Reading a nanobody interface on a YbaB/EbfC family protein, one substitution at a time

The target is a YbaB/EbfC family DNA-binding protein from Rhodococcus, possibly only one domain of the full sequence. Proteins of this family are small and bind DNA in bacteria. The binder is a nanobody, a single antibody domain that usually meets its target through three variable loops, CDR1, CDR2 and CDR3. Every structure and every outcome described here was computed by a structure prediction model, and no assay has tested any of it. Residues are numbered sequentially along each chain as shown, not by an antibody numbering scheme.

Target sequence: MDTNQTIPVTATAQNAAGTIRVRATDEGLPIDLRIDPRELRFGAAQLAEAIVALNRRAALEAAILRREQLSAQGVHSDVLDRMGMPTRDDLPDLEHDEGGHGTHPTWMHRPL

Starting nanobody sequence: EVQLVESGGGLVQAGGSLRLSCVASGITISGSKMAWYRQPPGNERDWVATISSKGTFYADSVKGRFTVSRDNAKNTLYLQMNSLEPEDTATYYCWDITRFIWGQGTLVTVSS

A model of the two together, with the target as the first chain:
Amino acid sequence: MDTNQTIPVTATAQNAAGTIRVRATDEGLPIDLRIDPRELRFGAAQLAEAIVALNRRAALEAAILRREQLSAQGVHSDVLDRMGMPTRDDLPDLEHDEGGHGTHPTWMHRPL
Amino acid sequence: EVQLVESGGGLVQAGGSLRLSCVASGITISGSKMAWYRQPPGNERDWVATISSKGTFYADSVKGRFTVSRDNAKNTLYLQMNSLEPEDTATYYCWDITRFIWGQGTLVTVSS
Repeated sequence: MDTNQTIPVTATAQNAAGTIRVRATDEGLPIDLRIDPRELRFGAAQLAEAIVALNRRAALEAAILRREQLSAQGVHSDVLDRMGMPTRDDLPDLEHDEGGHGTHPTWMHRPL
Repeated sequence: EVQLVESGGGLVQAGGSLRLSCVASGITISGSKMAWYRQPPGNERDWVATISSKGTFYADSVKGRFTVSRDNAKNTLYLQMNSLEPEDTATYYCWDITRFIWGQGTLVTVSS
């Protein structure tokens, strides 16, 4: 059974300075990345951590938008809750710990 | 430093059982909204089970055969899979929905 033919939902996230911006799909695939060249001076590891954190935020926002799209198409909230579809209550405090970090898996969606 | 690591997959005959583990590090999963998804070869990712503050929920195709549970002391999410069928063949992923963290997956092959 195939899903409906909807276009993948995407969303963006950026750091406070607006110098790094990521667009991701609701499955976590980064599809656009924009880096102000000034960010390159901070070293690769720090930049990589920032990009992945932004991709997680973008992907979570995209998944929330996908839930809202399904709800508008008539999918009952009980079904969406069972599937674990995120809501806006799942969003972290956006100004909280923007510098959060740690090594984590590549932000590619599940291995295809 | 934040990751989810699945284990317990392997080759099993139809009618058999497996228990998958998803060990979290760098985060505490107690109370988190979490899910198991699976991707059959060549197919889209399918929802399997969810555990959240609202309880546990299962896709119709696995209800009665699979059980999701969480051991907070071990920071581990489990999926007990009984009465396995060839159609359960897939890579199984755990997902922390709130933090948008996917594990790397563990392959389950059900066949002779």

In the starting model, the nanobody sat across two neighboring parts of the target. One was the stretch from Asp81 to Asp90, where a helix ends at Met83, a short loop runs through Gly84 and Pro86, and another helix carries Asp90. The other was a helical face with Arg56, Ala59 and Leu60, next to a loop holding Glu27 and Gly28.

CDR3 bridged the two parts. Its Ile97 packed on Gly84 and Pro86, Phe100 lay over Glu27, Gly28, Ala59 and Leu60, and Ile101 rested on Arg56. From CDR1, Lys33 packed on Gly84 and formed a salt bridge with Asp90. In CDR2, the side chain of Thr50 hydrogen-bonded to the backbone of Arg82, Phe57 packed on the same arginine, and Lys54 paired with Asp81. Two framework residues helped: Tyr37 hydrogen-bonded to the backbone of Met83, and Trp47 covered Arg82 and Met83 while hydrogen-bonding to the backbone of Arg82.

The first mutant changed threonine 98 to aspartate, in CDR3, and the result was a large predicted loss. In the parent sequence, Thr98 only grazed the target's Leu60 and Asp90. With aspartate there, the model could not settle on a placement for the nanobody, so there were no new contacts to compare. A likely reason is charge: the substitution puts a second negative group close to Asp90. The parent sequence stayed as it was.

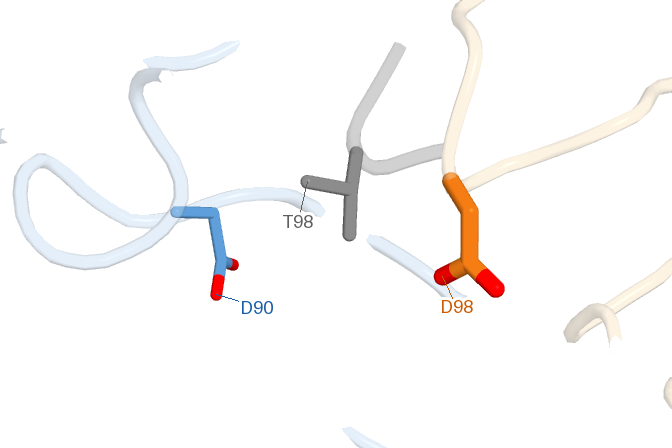
Threonine 98 to aspartate, with the old side chain in gray, the new one in orange and the target's Asp90 in blue. Each close-up shows one of several predicted models, with close polar atoms joined by dashes; only those that persist from model to model count as bonds in the text.

Next came isoleucine 97 to glutamine, also in CDR3. This mutant was far inferior by the score. Ile97 had packed on the target's Gly84 and Pro86, and the glutamine version gave no dependable pose. Glutamine is polar where isoleucine is greasy, which probably suits a contact with a proline less well. The substitution was dropped.

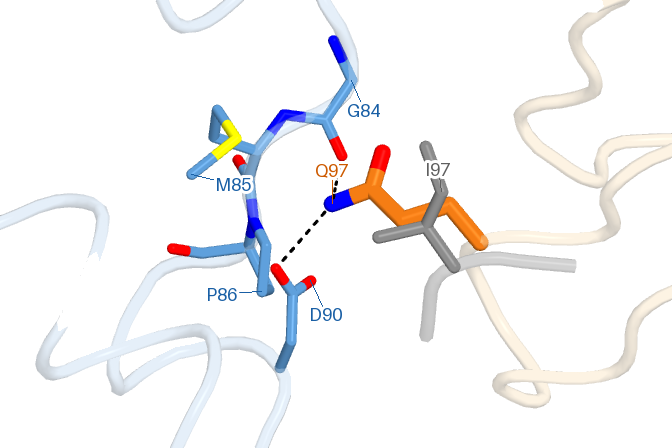
Isoleucine 97 to glutamine, shown with the target's Gly84, Met85, Pro86 and Asp90.

Tyrosine 58 to alanine, in CDR2, was computed to be favorable, a plain gain. Neither the tyrosine nor the alanine made a steady contact with the target, yet the whole nanobody shifted in its predicted pose. Removing a large side chain may have given the domain room to resettle, but the contacts do not show why that should help. Ala58 was carried forward into the parent sequence.

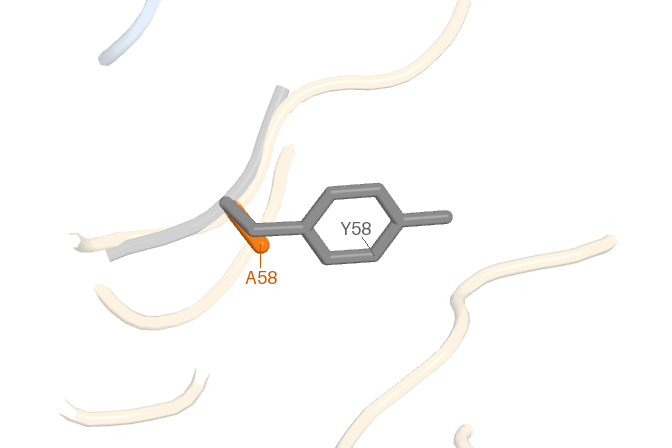
Tyrosine 58 to alanine, with no target residue close enough to be drawn.

Lysine 33 to arginine, in CDR1, kept the positive charge but was predicted to impair binding, by a plain margin. Lys33 had both packed on Gly84 and paired with Asp90. Arg33 kept the salt bridge but no longer packed on the glycine. Arginine's bulkier head group may have fitted less snugly beside Gly84 in this setting. Lysine stayed.

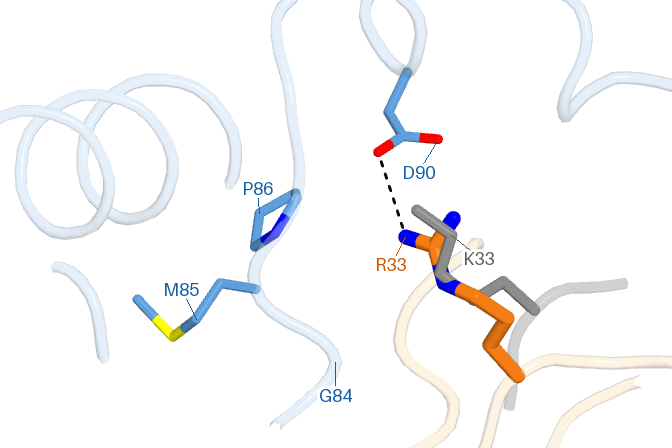
Lysine 33 to arginine, shown with the target's Gly84, Met85, Pro86 and Asp90.

Two CDR3 substitutions were then made together, arginine 99 to methionine and isoleucine 101 to proline. The pair brought a large predicted loss. Arg99 had made only a light contact with the target's Arg56, while Ile101 had packed on it, and the double mutant had no reliable pose in which to look for either. Proline stiffens the backbone, which may have disturbed the loop, but the two changes were never separated, so the blame cannot be assigned. Both were left out.

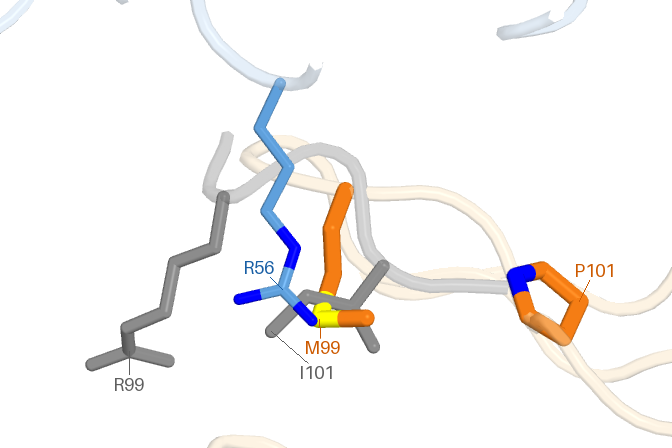
Arginine 99 to methionine and isoleucine 101 to proline, laid onto the earlier design's pose, with the target's Arg56.

At CDR2, threonine 50 to glutamate was computed to be strongly unfavorable. The side chain of Thr50 hydrogen-bonded to the backbone of the target's Arg82, in a tight spot close to Asp81. The glutamate mutant found no stable placement. Glutamate is longer than threonine and negatively charged, and either trait could be a poor match here. The parent sequence kept its threonine.

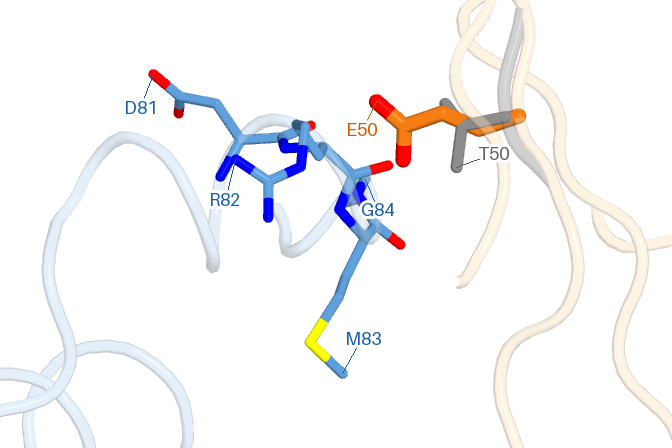
Threonine 50 to glutamate, laid onto the earlier design's pose, with the target's Asp81, Arg82, Met83 and Gly84.

The same position was tried with a shorter acid, threonine 50 to aspartate. It too was far inferior by the score. Again the hydrogen bond to Arg82's backbone belonged to the parent sequence, and again the mutant's position on the target could not be modelled with confidence. Since aspartate is much closer to threonine in size, the negative charge is the likelier problem, perhaps because Asp81 is near. Thr50 remained.

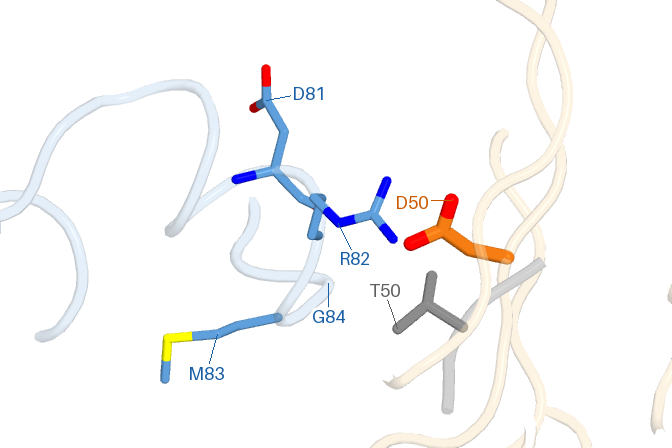
Threonine 50 to aspartate, shown with the target's Asp81, Arg82, Met83 and Gly84.

Another double mutant combined threonine 98 to aspartate with phenylalanine 100 to serine, and it was predicted to impair binding severely. Phe100 had covered Glu27, Gly28, Ala59 and Leu60 on the target, a broad patch that a small polar serine could hardly fill. Yet Asp98 had already gone with a large loss by itself, so this result does not show how much the serine mattered. Neither change was kept.

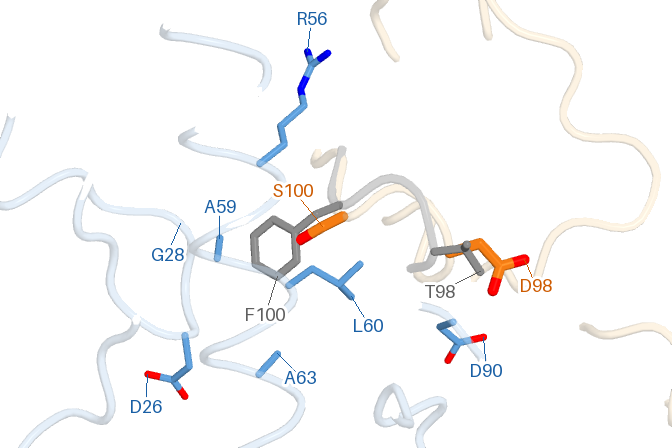
Phenylalanine 100 to serine and threonine 98 to aspartate, laid onto the earlier design's pose, with target residues including Asp26, Gly28, Ala59, Leu60 and Asp90.

Phenylalanine 57 to tyrosine, in CDR2, was paired with phenylalanine 100 to isoleucine, in CDR3. The outcome was a large predicted loss. In the parent sequence, Phe57 packed on the target's Arg82, and Phe100 sat over the Gly28 and Leu60 region. The model gave no trustworthy pose for the pair. Tyrosine adds a polar hydroxyl, and isoleucine gives up an aromatic ring, but nothing here tells which change did the harm. The parent sequence was unchanged.

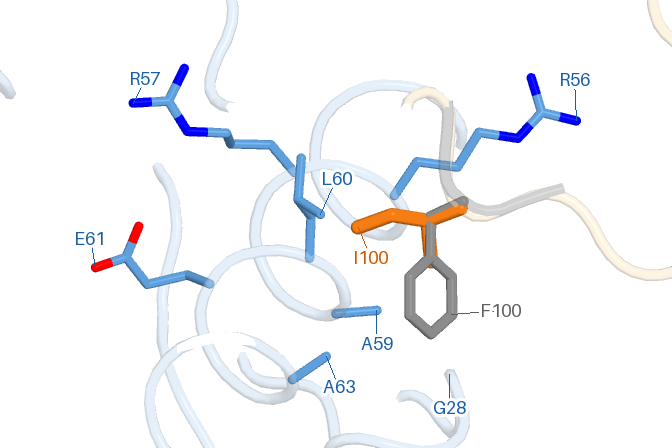
Phenylalanine 100 to isoleucine, laid onto the earlier design's pose, with target residues including Gly28, Arg56, Ala59 and Leu60.

Isoleucine 101 to phenylalanine, near the end of CDR3, was inferior by the score, though not drastically. This time the pose held. Phe101 still packed on the target's Arg56, as Ile101 had, and neighboring Phe100 now reached that arginine as well. On contacts alone the mutant looks no poorer, so they do not explain the loss; the larger ring may simply crowd the loop. Ile101 was retained.

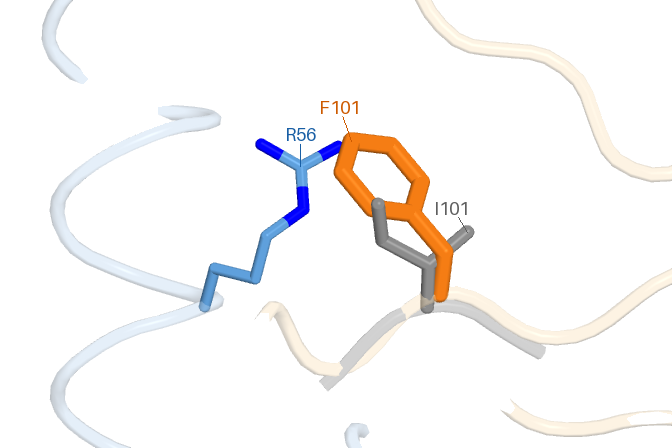
Isoleucine 101 to phenylalanine, shown with the target's Arg56.

Threonine 50 to leucine tested a greasy side chain at the CDR2 position, and it was computed to be highly unfavorable. Leucine has no group that can hydrogen-bond, so the link from Thr50's side chain to Arg82's backbone could not be kept. The mutant had no settled pose. Losing that bond is a reasonable explanation, and it suggests that avoiding negative charge is not enough at this position. Threonine stayed in place.

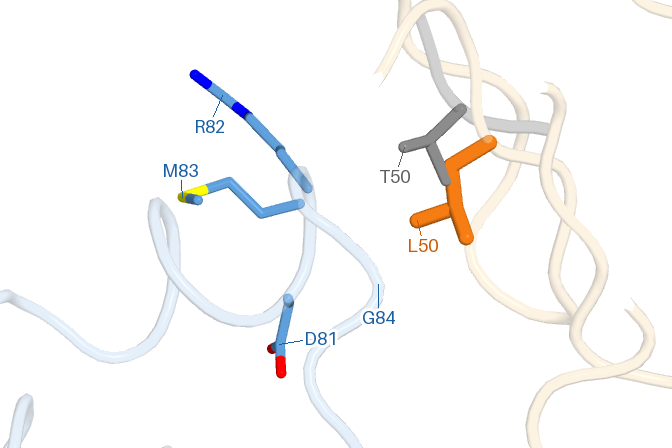
Threonine 50 to leucine, shown with the target's Asp81, Arg82, Met83 and Gly84.

Isoleucine 97 to phenylalanine was introduced together with threonine 98 to aspartate. Predicted binding fell sharply. Ile97's packing on Gly84 and Pro86 could not be compared with anything, because the mutant's pose was too uncertain. Asp98 had done as badly when tried by itself, so its charge near Asp90 may account for this result, and the effect of a phenylalanine at position 97 stays unknown. Both substitutions were discarded.

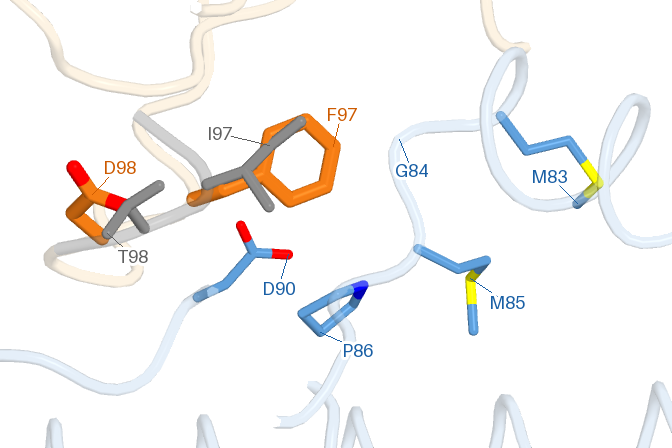
Isoleucine 97 to phenylalanine and threonine 98 to aspartate, shown with the target's Met83, Gly84, Met85, Pro86 and Asp90.

Threonine 98 to valine gave a large predicted gain. Where Thr98 had only grazed Leu60 and Asp90, Val98 packed firmly on Asp90, and Phe100 extended its reach to Arg56. Valine is nearly the same size as threonine but lacks the hydroxyl, so a less polar side chain seems to suit this spot, in keeping with the poor showing of aspartate. Val98 joined Ala58 in the parent sequence.

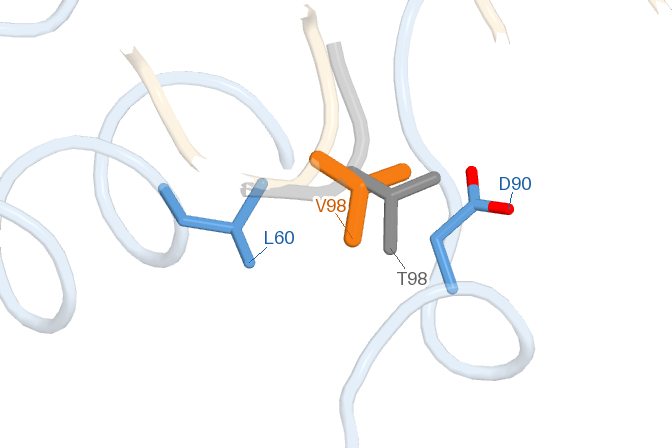
Threonine 98 to valine, shown with the target's Leu60 and Asp90.

In this new setting, isoleucine 97 to leucine was predicted to impair binding, by a plain margin. Leu97 still packed on the target's Gly84 but lost Pro86. Phe100 picked up Asp26 and Ala63, which evidently did not make up for it. Leucine has the same number of atoms as isoleucine but branches farther from the backbone, so shape, not greasiness, is the probable difference. Ile97 was kept.

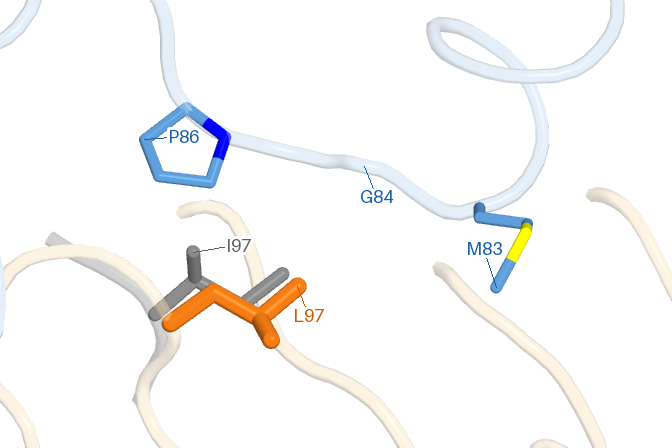
Isoleucine 97 to leucine, shown with the target's Met83, Gly84 and Pro86.

Lysine 33 to arginine returned, now alongside isoleucine 97 to valine. Together they were superior by the score, a plain gain. Arg33 kept its salt bridge with Asp90, packed on Gly84 and hydrogen-bonded to that glycine's backbone. Val97 held on to Pro86 but gave up Gly84. The smaller valine may have left arginine the room it lacked before, though Val98 was also new since the earlier arginine mutant, and valine 97 was never tried alone. Both substitutions entered the parent sequence.

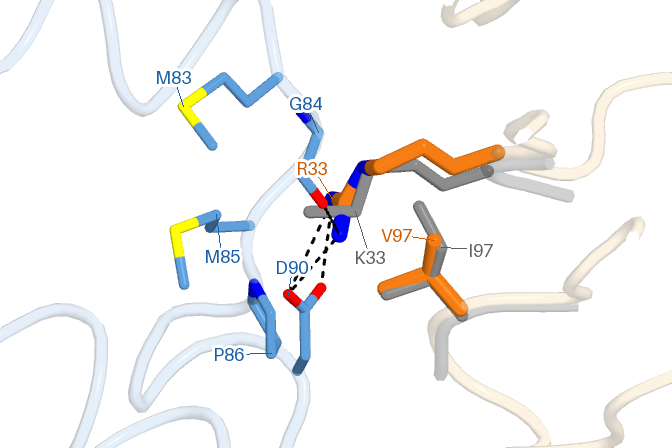
Lysine 33 to arginine and isoleucine 97 to valine, shown with the target's Met83, Gly84, Met85, Pro86 and Asp90.

Phenylalanine 57 to glutamine, in CDR2, was far inferior by the score. Phe57 had packed its ring on the target's Arg82. Glutamine is polar and has no ring, so it probably cannot cover the arginine in the same way, and the model did not arrive at a firm pose. Phe57 stayed.

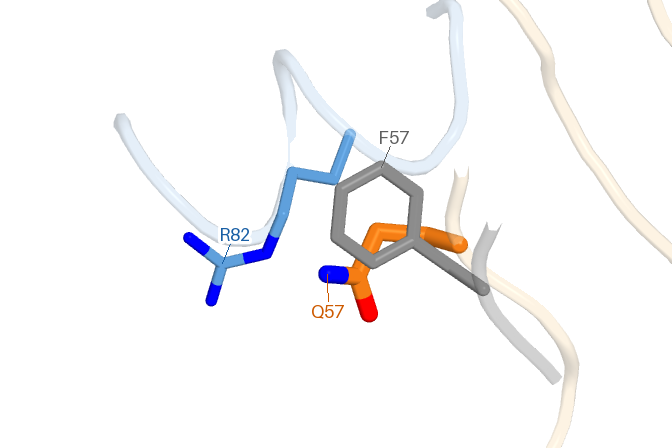
Phenylalanine 57 to glutamine, shown with the target's Arg82.

Threonine 50 to tyrosine and phenylalanine 100 to tyrosine were made together, with a large predicted loss. By now Thr50 hydrogen-bonded to the backbone of both Arg82 and Met83 and packed on Met83, while Phe100 covered Glu27, Gly28, Arg56, Ala59 and Leu60. No convincing pose emerged for the double mutant. Tyrosine is far bulkier than threonine, which may be too much at position 50, but the pair does not reveal which change mattered more. Neither was adopted.

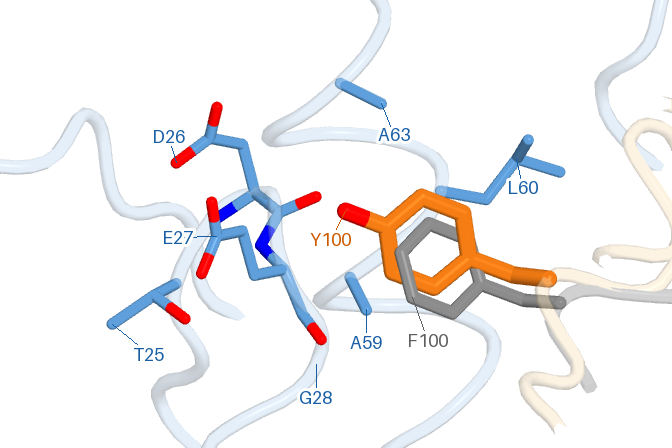
Phenylalanine 100 to tyrosine, laid onto the earlier design's pose, with target residues including Glu27, Gly28, Ala59 and Leu60.

Arginine 33 to phenylalanine was computed to be strongly unfavorable. Arg33 had been doing several jobs at once: packing on Gly84, hydrogen-bonding to its backbone and pairing with Asp90. Phenylalanine carries no charge, so the salt bridge could not survive, and the mutant's pose was left unresolved. Arginine remained.

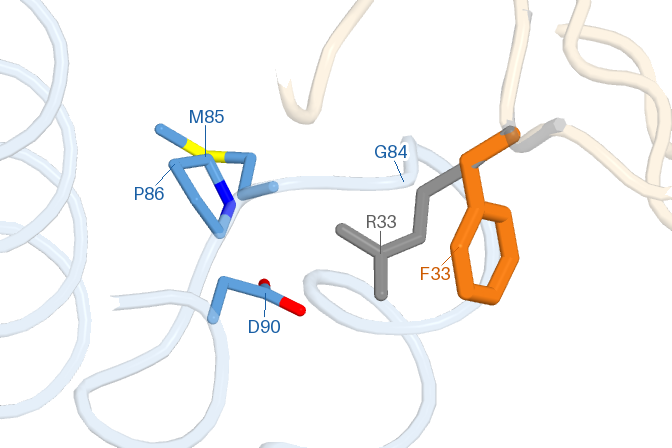
Arginine 33 to phenylalanine, laid onto the earlier design's pose, with the target's Gly84, Met85, Pro86 and Asp90.

The best design overall was therefore the parent sequence carrying Arg33, Ala58, Val97 and Val98, which ranked far better than the starting nanobody.

Best nanobody sequence: EVQLVESGGGLVQAGGSLRLSCVASGITISGSRMAWYRQPPGNERDWVATISSKGTFAADSVKGRFTVSRDNAKNTLYLQMNSLEPEDTATYYCWDVVRFIWGQGTLVTVSS

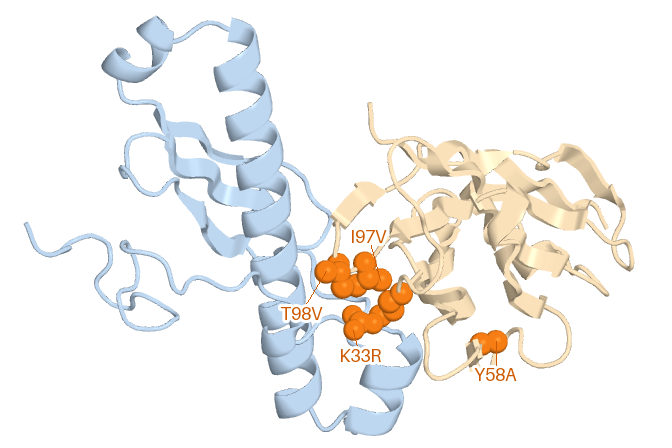
The whole final complex, with the target in pale blue, the binder in pale orange and the side chains that differ from the start as orange spheres.

What does this target want from a binder? The predictions favor a positive charge at position 33, facing Asp90. Phenylalanine there was heavily penalized, while the choice between lysine and arginine seems to depend on the neighbors: arginine lost by itself and gained beside Val97 and Val98. Position 98, also near Asp90, favors a small greasy residue such as valine, and an acid should be avoided.

Position 97 calls for a compact, branched, greasy side chain against Pro86. Isoleucine and valine both served, leucine was weaker in the predictions, and glutamine much weaker. Position 50 favors threonine, small, uncharged and able to hydrogen-bond to the backbone around Arg82. Aspartate, glutamate and leucine each failed there in the model, and tyrosine fared no better in a pair.

Aromatic residues appear to matter at positions 57 and 100. For Phe57 over Arg82, the clear evidence is the glutamine mutant. For Phe100, across Gly28, Ala59 and Leu60, every replacement came with another change, so the case is only suggestive. Ile101 on Arg56 is best left alone, since phenylalanine scored lower and proline was seen only in a losing pair. Trp47, over Arg82 and Met83, was never varied. Finally, alanine at position 58 is a reminder that a residue without steady target contact can still shift the predicted pose, for reasons the contacts do not reveal.